Student: The target is the tail tube protein from Pseudomonadota: MSSTAYDSYLDDVLAGNITKGDTYYVMLVGSGYTENKGTHTKRSDITSEVSGTGYTAGGQAIVPTFTKDTTNHRVVVTFPQVAWANSTITARKAVYYKRRGGAASADELVCVDDFGADVSTSAGTFTLNATTITINTPA

The starting nanobody, numbered sequentially along its chain, is: QVQLVESGGGLVQPGGRLRLSCAASGFTSSILLMQWYRQSPGTERELVAAIHSYYDKTDYGDSVKGRFTISRDNAKTTVYLEMNSLKPEDTATYYCSAVDESGQYWGRGTQVTVSS

Tutor: All the structures and binding outcomes here come from a model, and none is a measurement.

Student: The first candidate is E101->F, in the binder's CDR3. What happens?

Tutor: E101 only grazes the target's Q60 and A61. With phenylalanine, predicted affinity falls sharply. The ring grazes the same residues, so the contacts don't explain the loss.

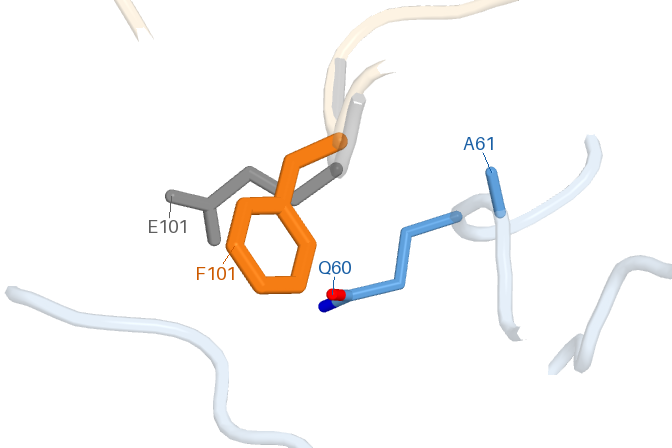
E101->F beside target Q60 and A61, with the old side chain gray, the new one orange and target residues blue. Here and below, any dashes link polar atoms that lie close in one sampled model; the text goes by what most predictions agree on, which may be fewer bonds.

Student: What about L32->G, in CDR1?

Tutor: L32 rests against the target's V63. This candidate scores far below the starting design, and the model cannot place it reliably. Glycine probably gives up a hydrophobic contact and may also loosen the loop.

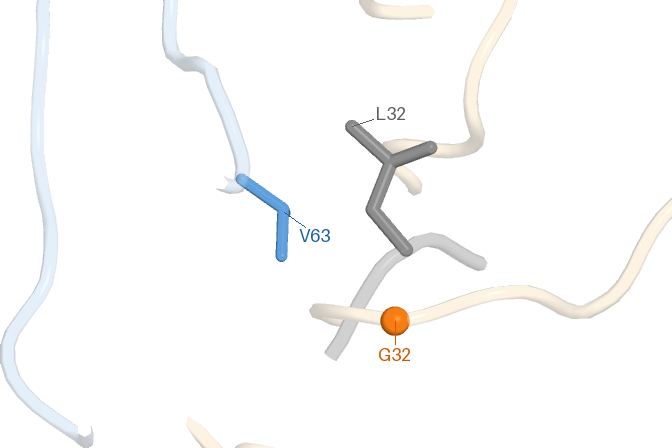
L32->G beside target V63.

Student: And D59->S, in CDR2?

Tutor: D59 lies against K20 and G21 in a target loop. The candidate ranks about level with the start. Serine hydrogen-bonds to the G21 backbone, and the binder's framework residue L47 gains contact with target D22. The acid seems dispensable, but we keep the starting design.

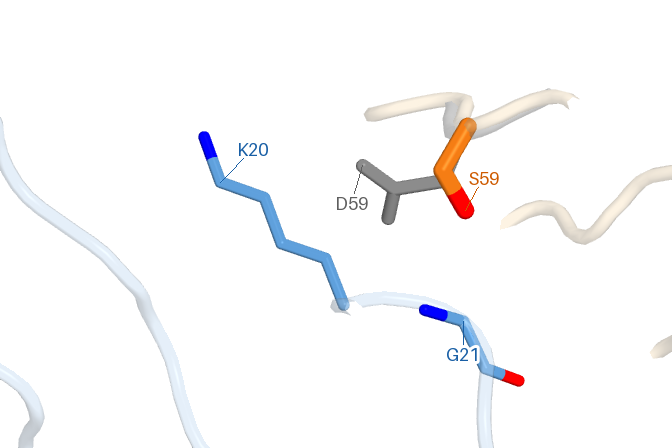
D59->S near target K20 and G21.

Student: How does D59->Y compare?

Tutor: It replaces the same aspartate beside K20 and G21, and it is predicted to improve binding, making this the best design so far. Tyrosine lies against target T19 and G21. A broad ring probably covers this loop better than a short side chain, especially at glycine, which leaves the backbone accessible.

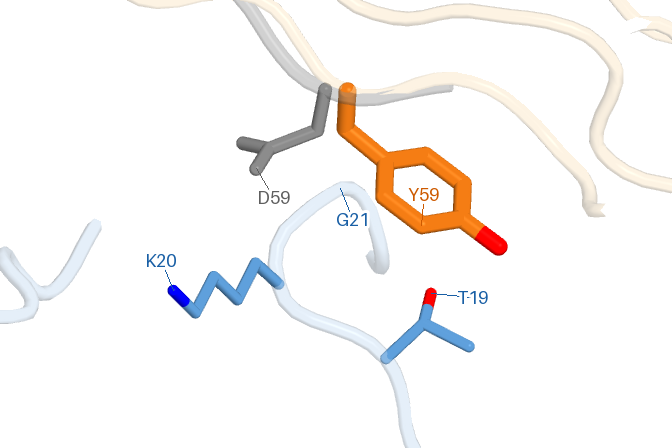
D59->Y with target T19, K20 and G21.

Student: On that background, what does L32->A do?

Tutor: Leucine still touches target V63 beforehand. The modelled interaction is essentially unchanged, so L32 stays. Alanine also reaches V63, suggesting that a methyl group is enough where glycine is not.

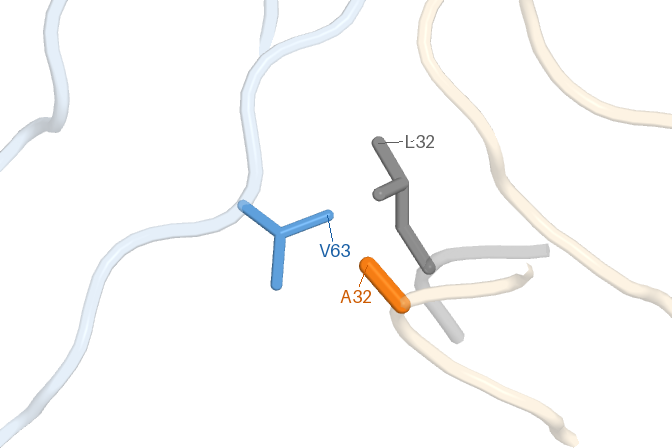
L32->A next to target V63.

Student: What comes of Q35->S, in CDR1?

Tutor: Q35 hydrogen-bonds to the target's G21 backbone and to T23. The mutation is predicted to impair binding severely. Serine holds no lasting contact with the target; although polar, it is probably too short to reach those partners.

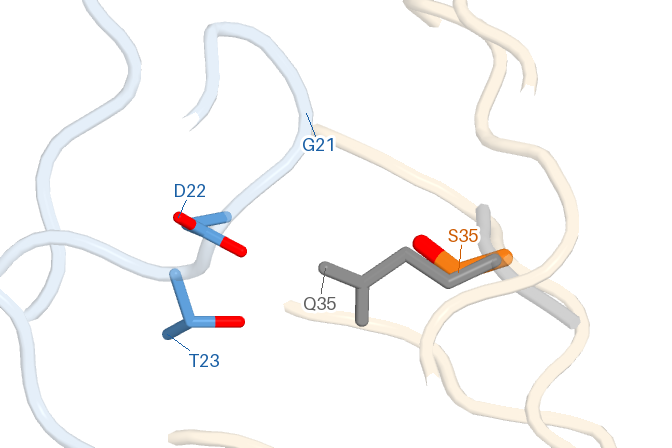
Q35->S with target G21, D22 and T23.

Student: How about Y55->F, in CDR2?

Tutor: Y55 leans on T65, in a target strand. Predicted affinity hardly moves, and we keep tyrosine. Phenylalanine makes no persistent contact, while the binder's Y59 shifts from target T19 to K20. The contact between Y55 and T65 apparently contributes little.

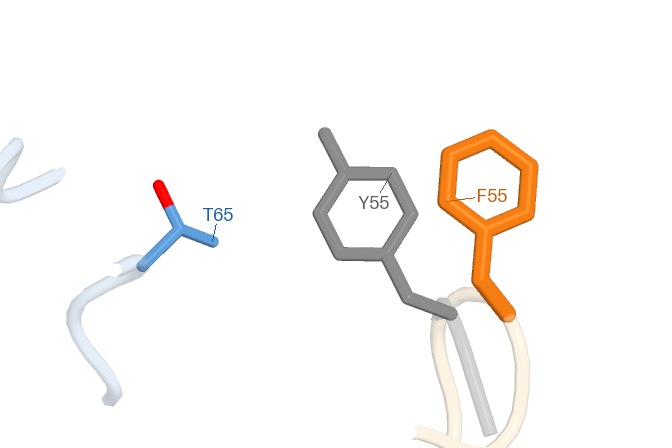
Y55->F near target T65.

Student: What does Q104->L do in CDR3?

Tutor: Q104 both nestles against target T23 and hydrogen-bonds to it. The candidate ranks far worse than the best design so far, with no dependable placement. Leucine has similar bulk but no side-chain hydrogen bonding, so the amide likely matters.

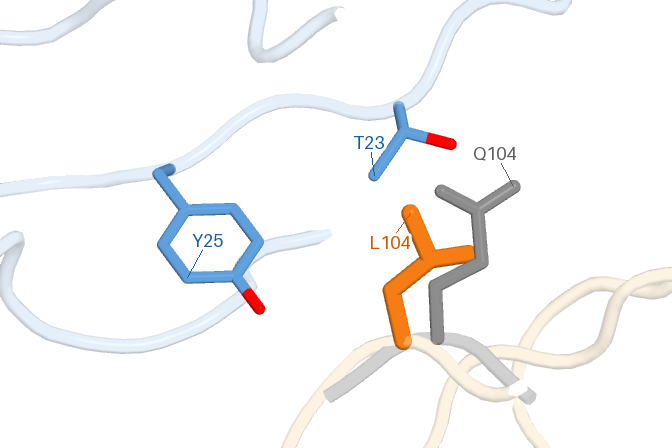
Q104->L with target T23 and Y25.

Student: And Q35->P?

Tutor: This again replaces the glutamine bonded to target G21 and T23. The modelled interaction gets much weaker, and the binding position becomes uncertain. Like serine, proline presumably cannot supply those bonds, and it may also distort the binder's backbone.

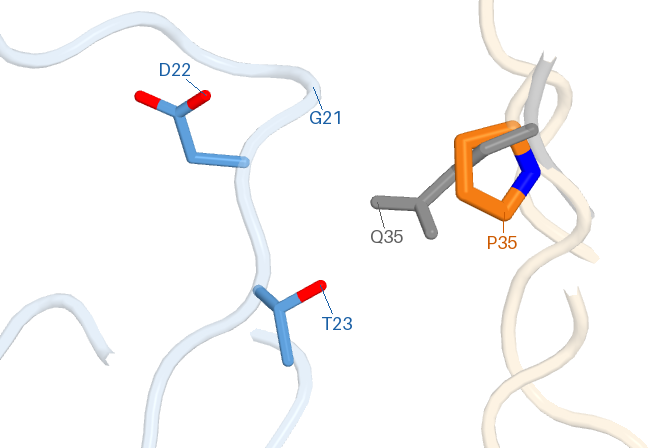
Q35->P laid onto the earlier design's pose, with target G21, D22 and T23.

Student: What happens with Y59->F?

Tutor: Y59 covers target T19 and G21. The candidate scores about the same as the best design so far, which keeps its place. Phenylalanine touches the same residues, suggesting that the ring matters more than the hydroxyl.

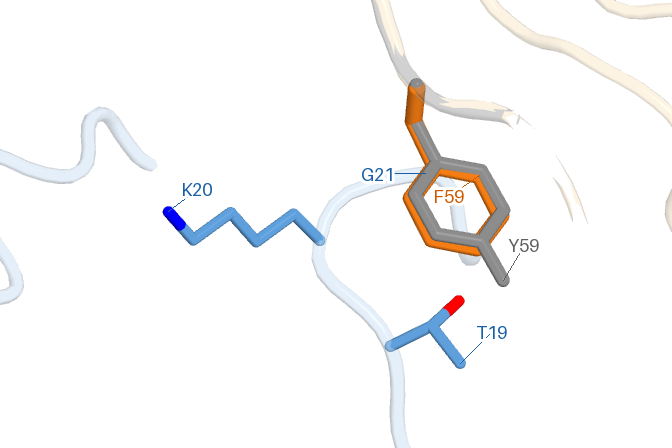
Y59->F with target T19, K20 and G21.

Student: How does A50->Q fare, in CDR2?

Tutor: A50 sits against target G21. Predicted affinity falls steeply, and the model finds no convincing arrangement for the pair. Glutamine probably needs more room than this close approach allows.

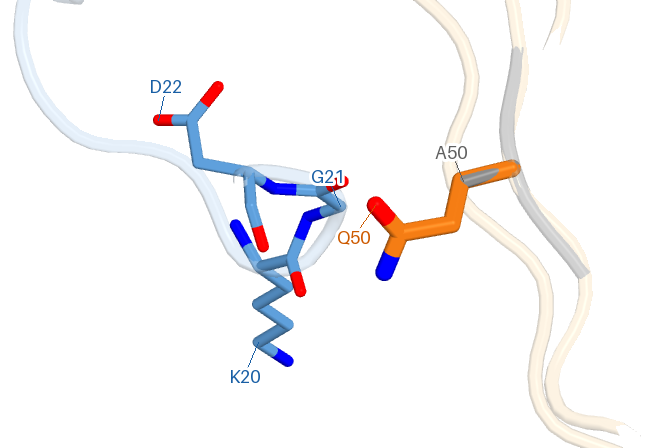
A50->Q laid onto the earlier design's pose, with target K20, G21 and D22.

Student: And H52->N, also in CDR2?

Tutor: H52 touches target V63. The modelled interaction gets stronger, so N52 joins Y59 in the best design so far. Asparagine keeps the V63 contact, and the binder's Y59 moves from target T19 to K20. The smaller side chain may fit more easily, but the contacts don't settle why: that same shift accompanies Y55->F without a gain.

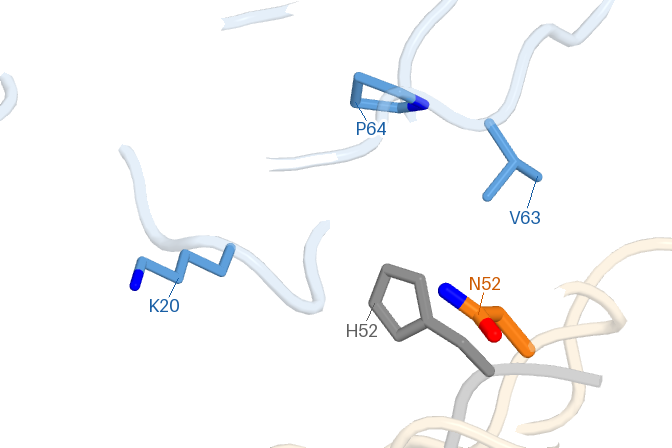
H52->N with target K20, V63 and P64.

Student: What about Y54->K, in the same loop?

Tutor: In this design, Y54 lies against target T65. The candidate scores far below the best design so far. Lysine finds no stable contact and the binder shifts, with N52 leaving target V63 and Y59 leaving K20. The ring may brace this side of the interface in a way a flexible, charged chain cannot.

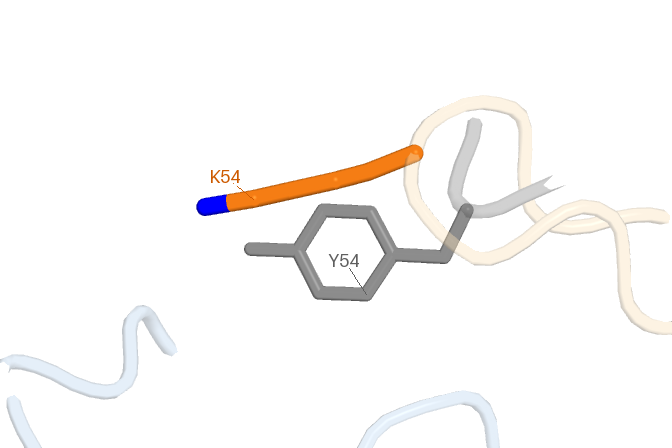
Y54->K with the old binder laid onto the new pose, where no target residue is close enough to be drawn.

Student: What do L32->I + E101->T + S102->A do together?

Tutor: By now L32 touches target A61, while in CDR3, E101 skims Q60 and A61, and S102 skims Y25. Predicted affinity rises, and all three mutations enter the best design so far. I32 spans A61, I62 and V63. T101 rests on Q60, and its backbone hydrogen-bonds to that of A61. A102 still only skims Y25, and the binder's Y59 gains target F66. The branched side chains plausibly fit this largely hydrophobic stretch more closely, but no single mutation can take the credit.

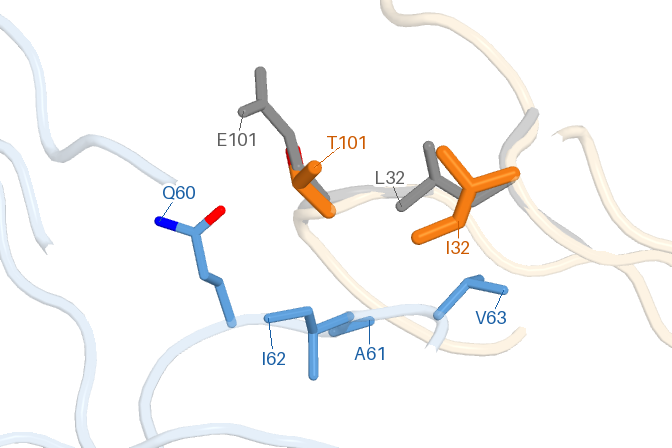
L32->I and E101->T with target Q60, A61, I62 and V63.

Student: From there, what does Y59->Q do?

Tutor: Y59 now contacts target K20, G21 and F66. The candidate ranks much worse. The binder adopts a different pose, where glutamine hydrogen-bonds to T23 and to the backbones of T23 and R99. Those bonds apparently don't make up for losing the ring and the earlier fit.

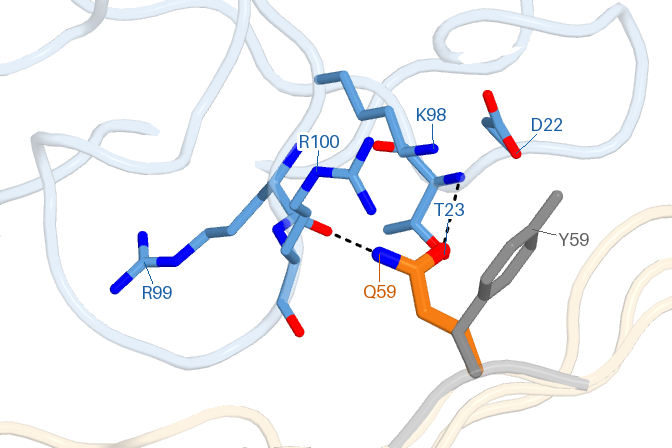
Y59->Q with the old binder laid onto the new pose, near target D22, T23, K98, R99 and R100.

Student: And I32->L + Y59->D + T101->E?

Tutor: These restore starting residues where I32 covers target A61 to V63, Y59 meets K20, G21 and F66, and T101 engages Q60 and A61. The combination is predicted to impair binding heavily, and no trustworthy pose emerges. That fits the earlier gains at these positions, though their shares of the loss are unknown.

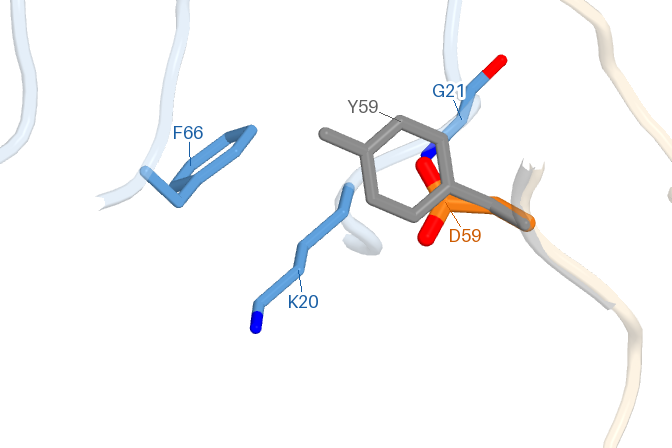
Y59->D laid onto the earlier design's pose, with target K20, G21 and F66.

Student: How about Q35->L + T101->W + Q104->T?

Tutor: Q35 bonds to target G21 and T23, T101 engages Q60 and A61, and Q104 bonds to T23. The modelled interaction gets far weaker, leaving the binder's placement unresolved. Both amides are gone and a large ring occupies position 101. Each change resembles an earlier costly mutation, so any could contribute.

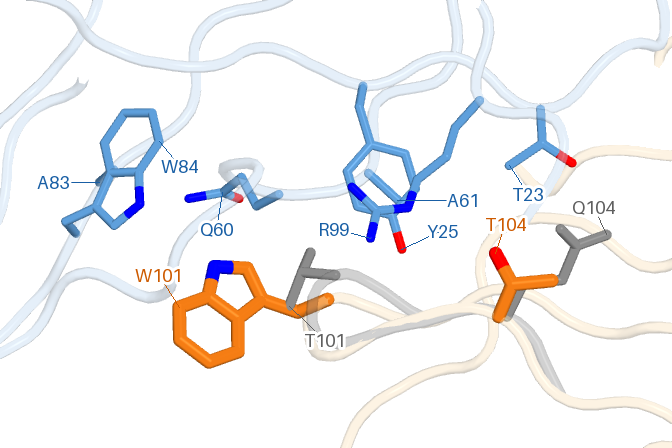
T101->W and Q104->T laid onto the earlier design's pose, with target residues including T23, Y25, Q60 and A61.

Student: What of A50->T + Y59->D + A102->F?

Tutor: A50 sits against target G21, Y59 meets K20, G21 and F66, and A102 brushes Y25. This candidate scores far below the best design so far. In its altered pose, T50 hydrogen-bonds to target T23, D59 comes near the likewise negative D22, and F102 has no consistent contact. Crowding at 50, the lost ring and charge repulsion are all plausible causes that cannot be separated here.

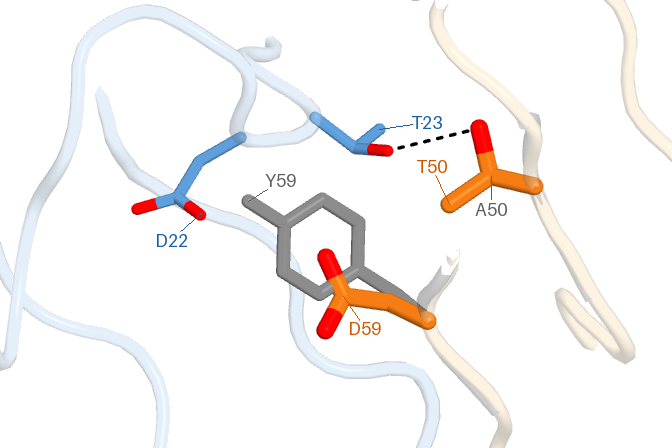
Y59->D and A50->T with the old binder laid onto the new pose, near target D22 and T23.

Student: Which design comes out best overall?

Tutor: The one carrying L32->I + H52->N + Y59 in place of D59 + E101->T + S102->A. It ranks far better than the start, and its interface is predicted with confidence. Its sequence is: QVQLVESGGGLVQPGGRLRLSCAASGFTSSIILMQWYRQSPGTERELVAAINSYYDKTYYGDSVKGRFTISRDNAKTTVYLEMNSLKPEDTATYYCSAVDTAGQYWGRGTQVTVSS

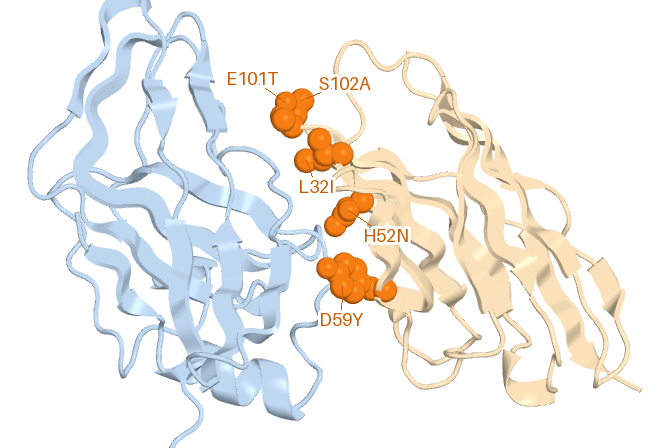
The whole final complex, with the target pale blue, the binder pale orange and side chains that differ from the start as orange spheres.

Student: So what does this target want from a binder?

Tutor: The predictions favor gripping two patches. At the target's K20 to T23 loop, they favor binder glutamines at 35 and 104 for hydrogen bonds, a small alanine at 50, and an aromatic ring at 59, either tyrosine or phenylalanine. The binder's L47 and V99 also touch this loop, though neither is varied.

Along the target's Q60 to T65 stretch, they favor a nonpolar side chain at binder position 32, asparagine over histidine at 52, and tyrosine at 54, which reaches target V63, T65 and P80. I32 and T101 are favored as part of a set with A102, while position 55 tolerates phenylalanine.

They argue against replacing either glutamine, glycine at 32, a long side chain at 50, lysine at 54, a large ring at 101, and trading the ring at 59 for a nonaromatic polar residue.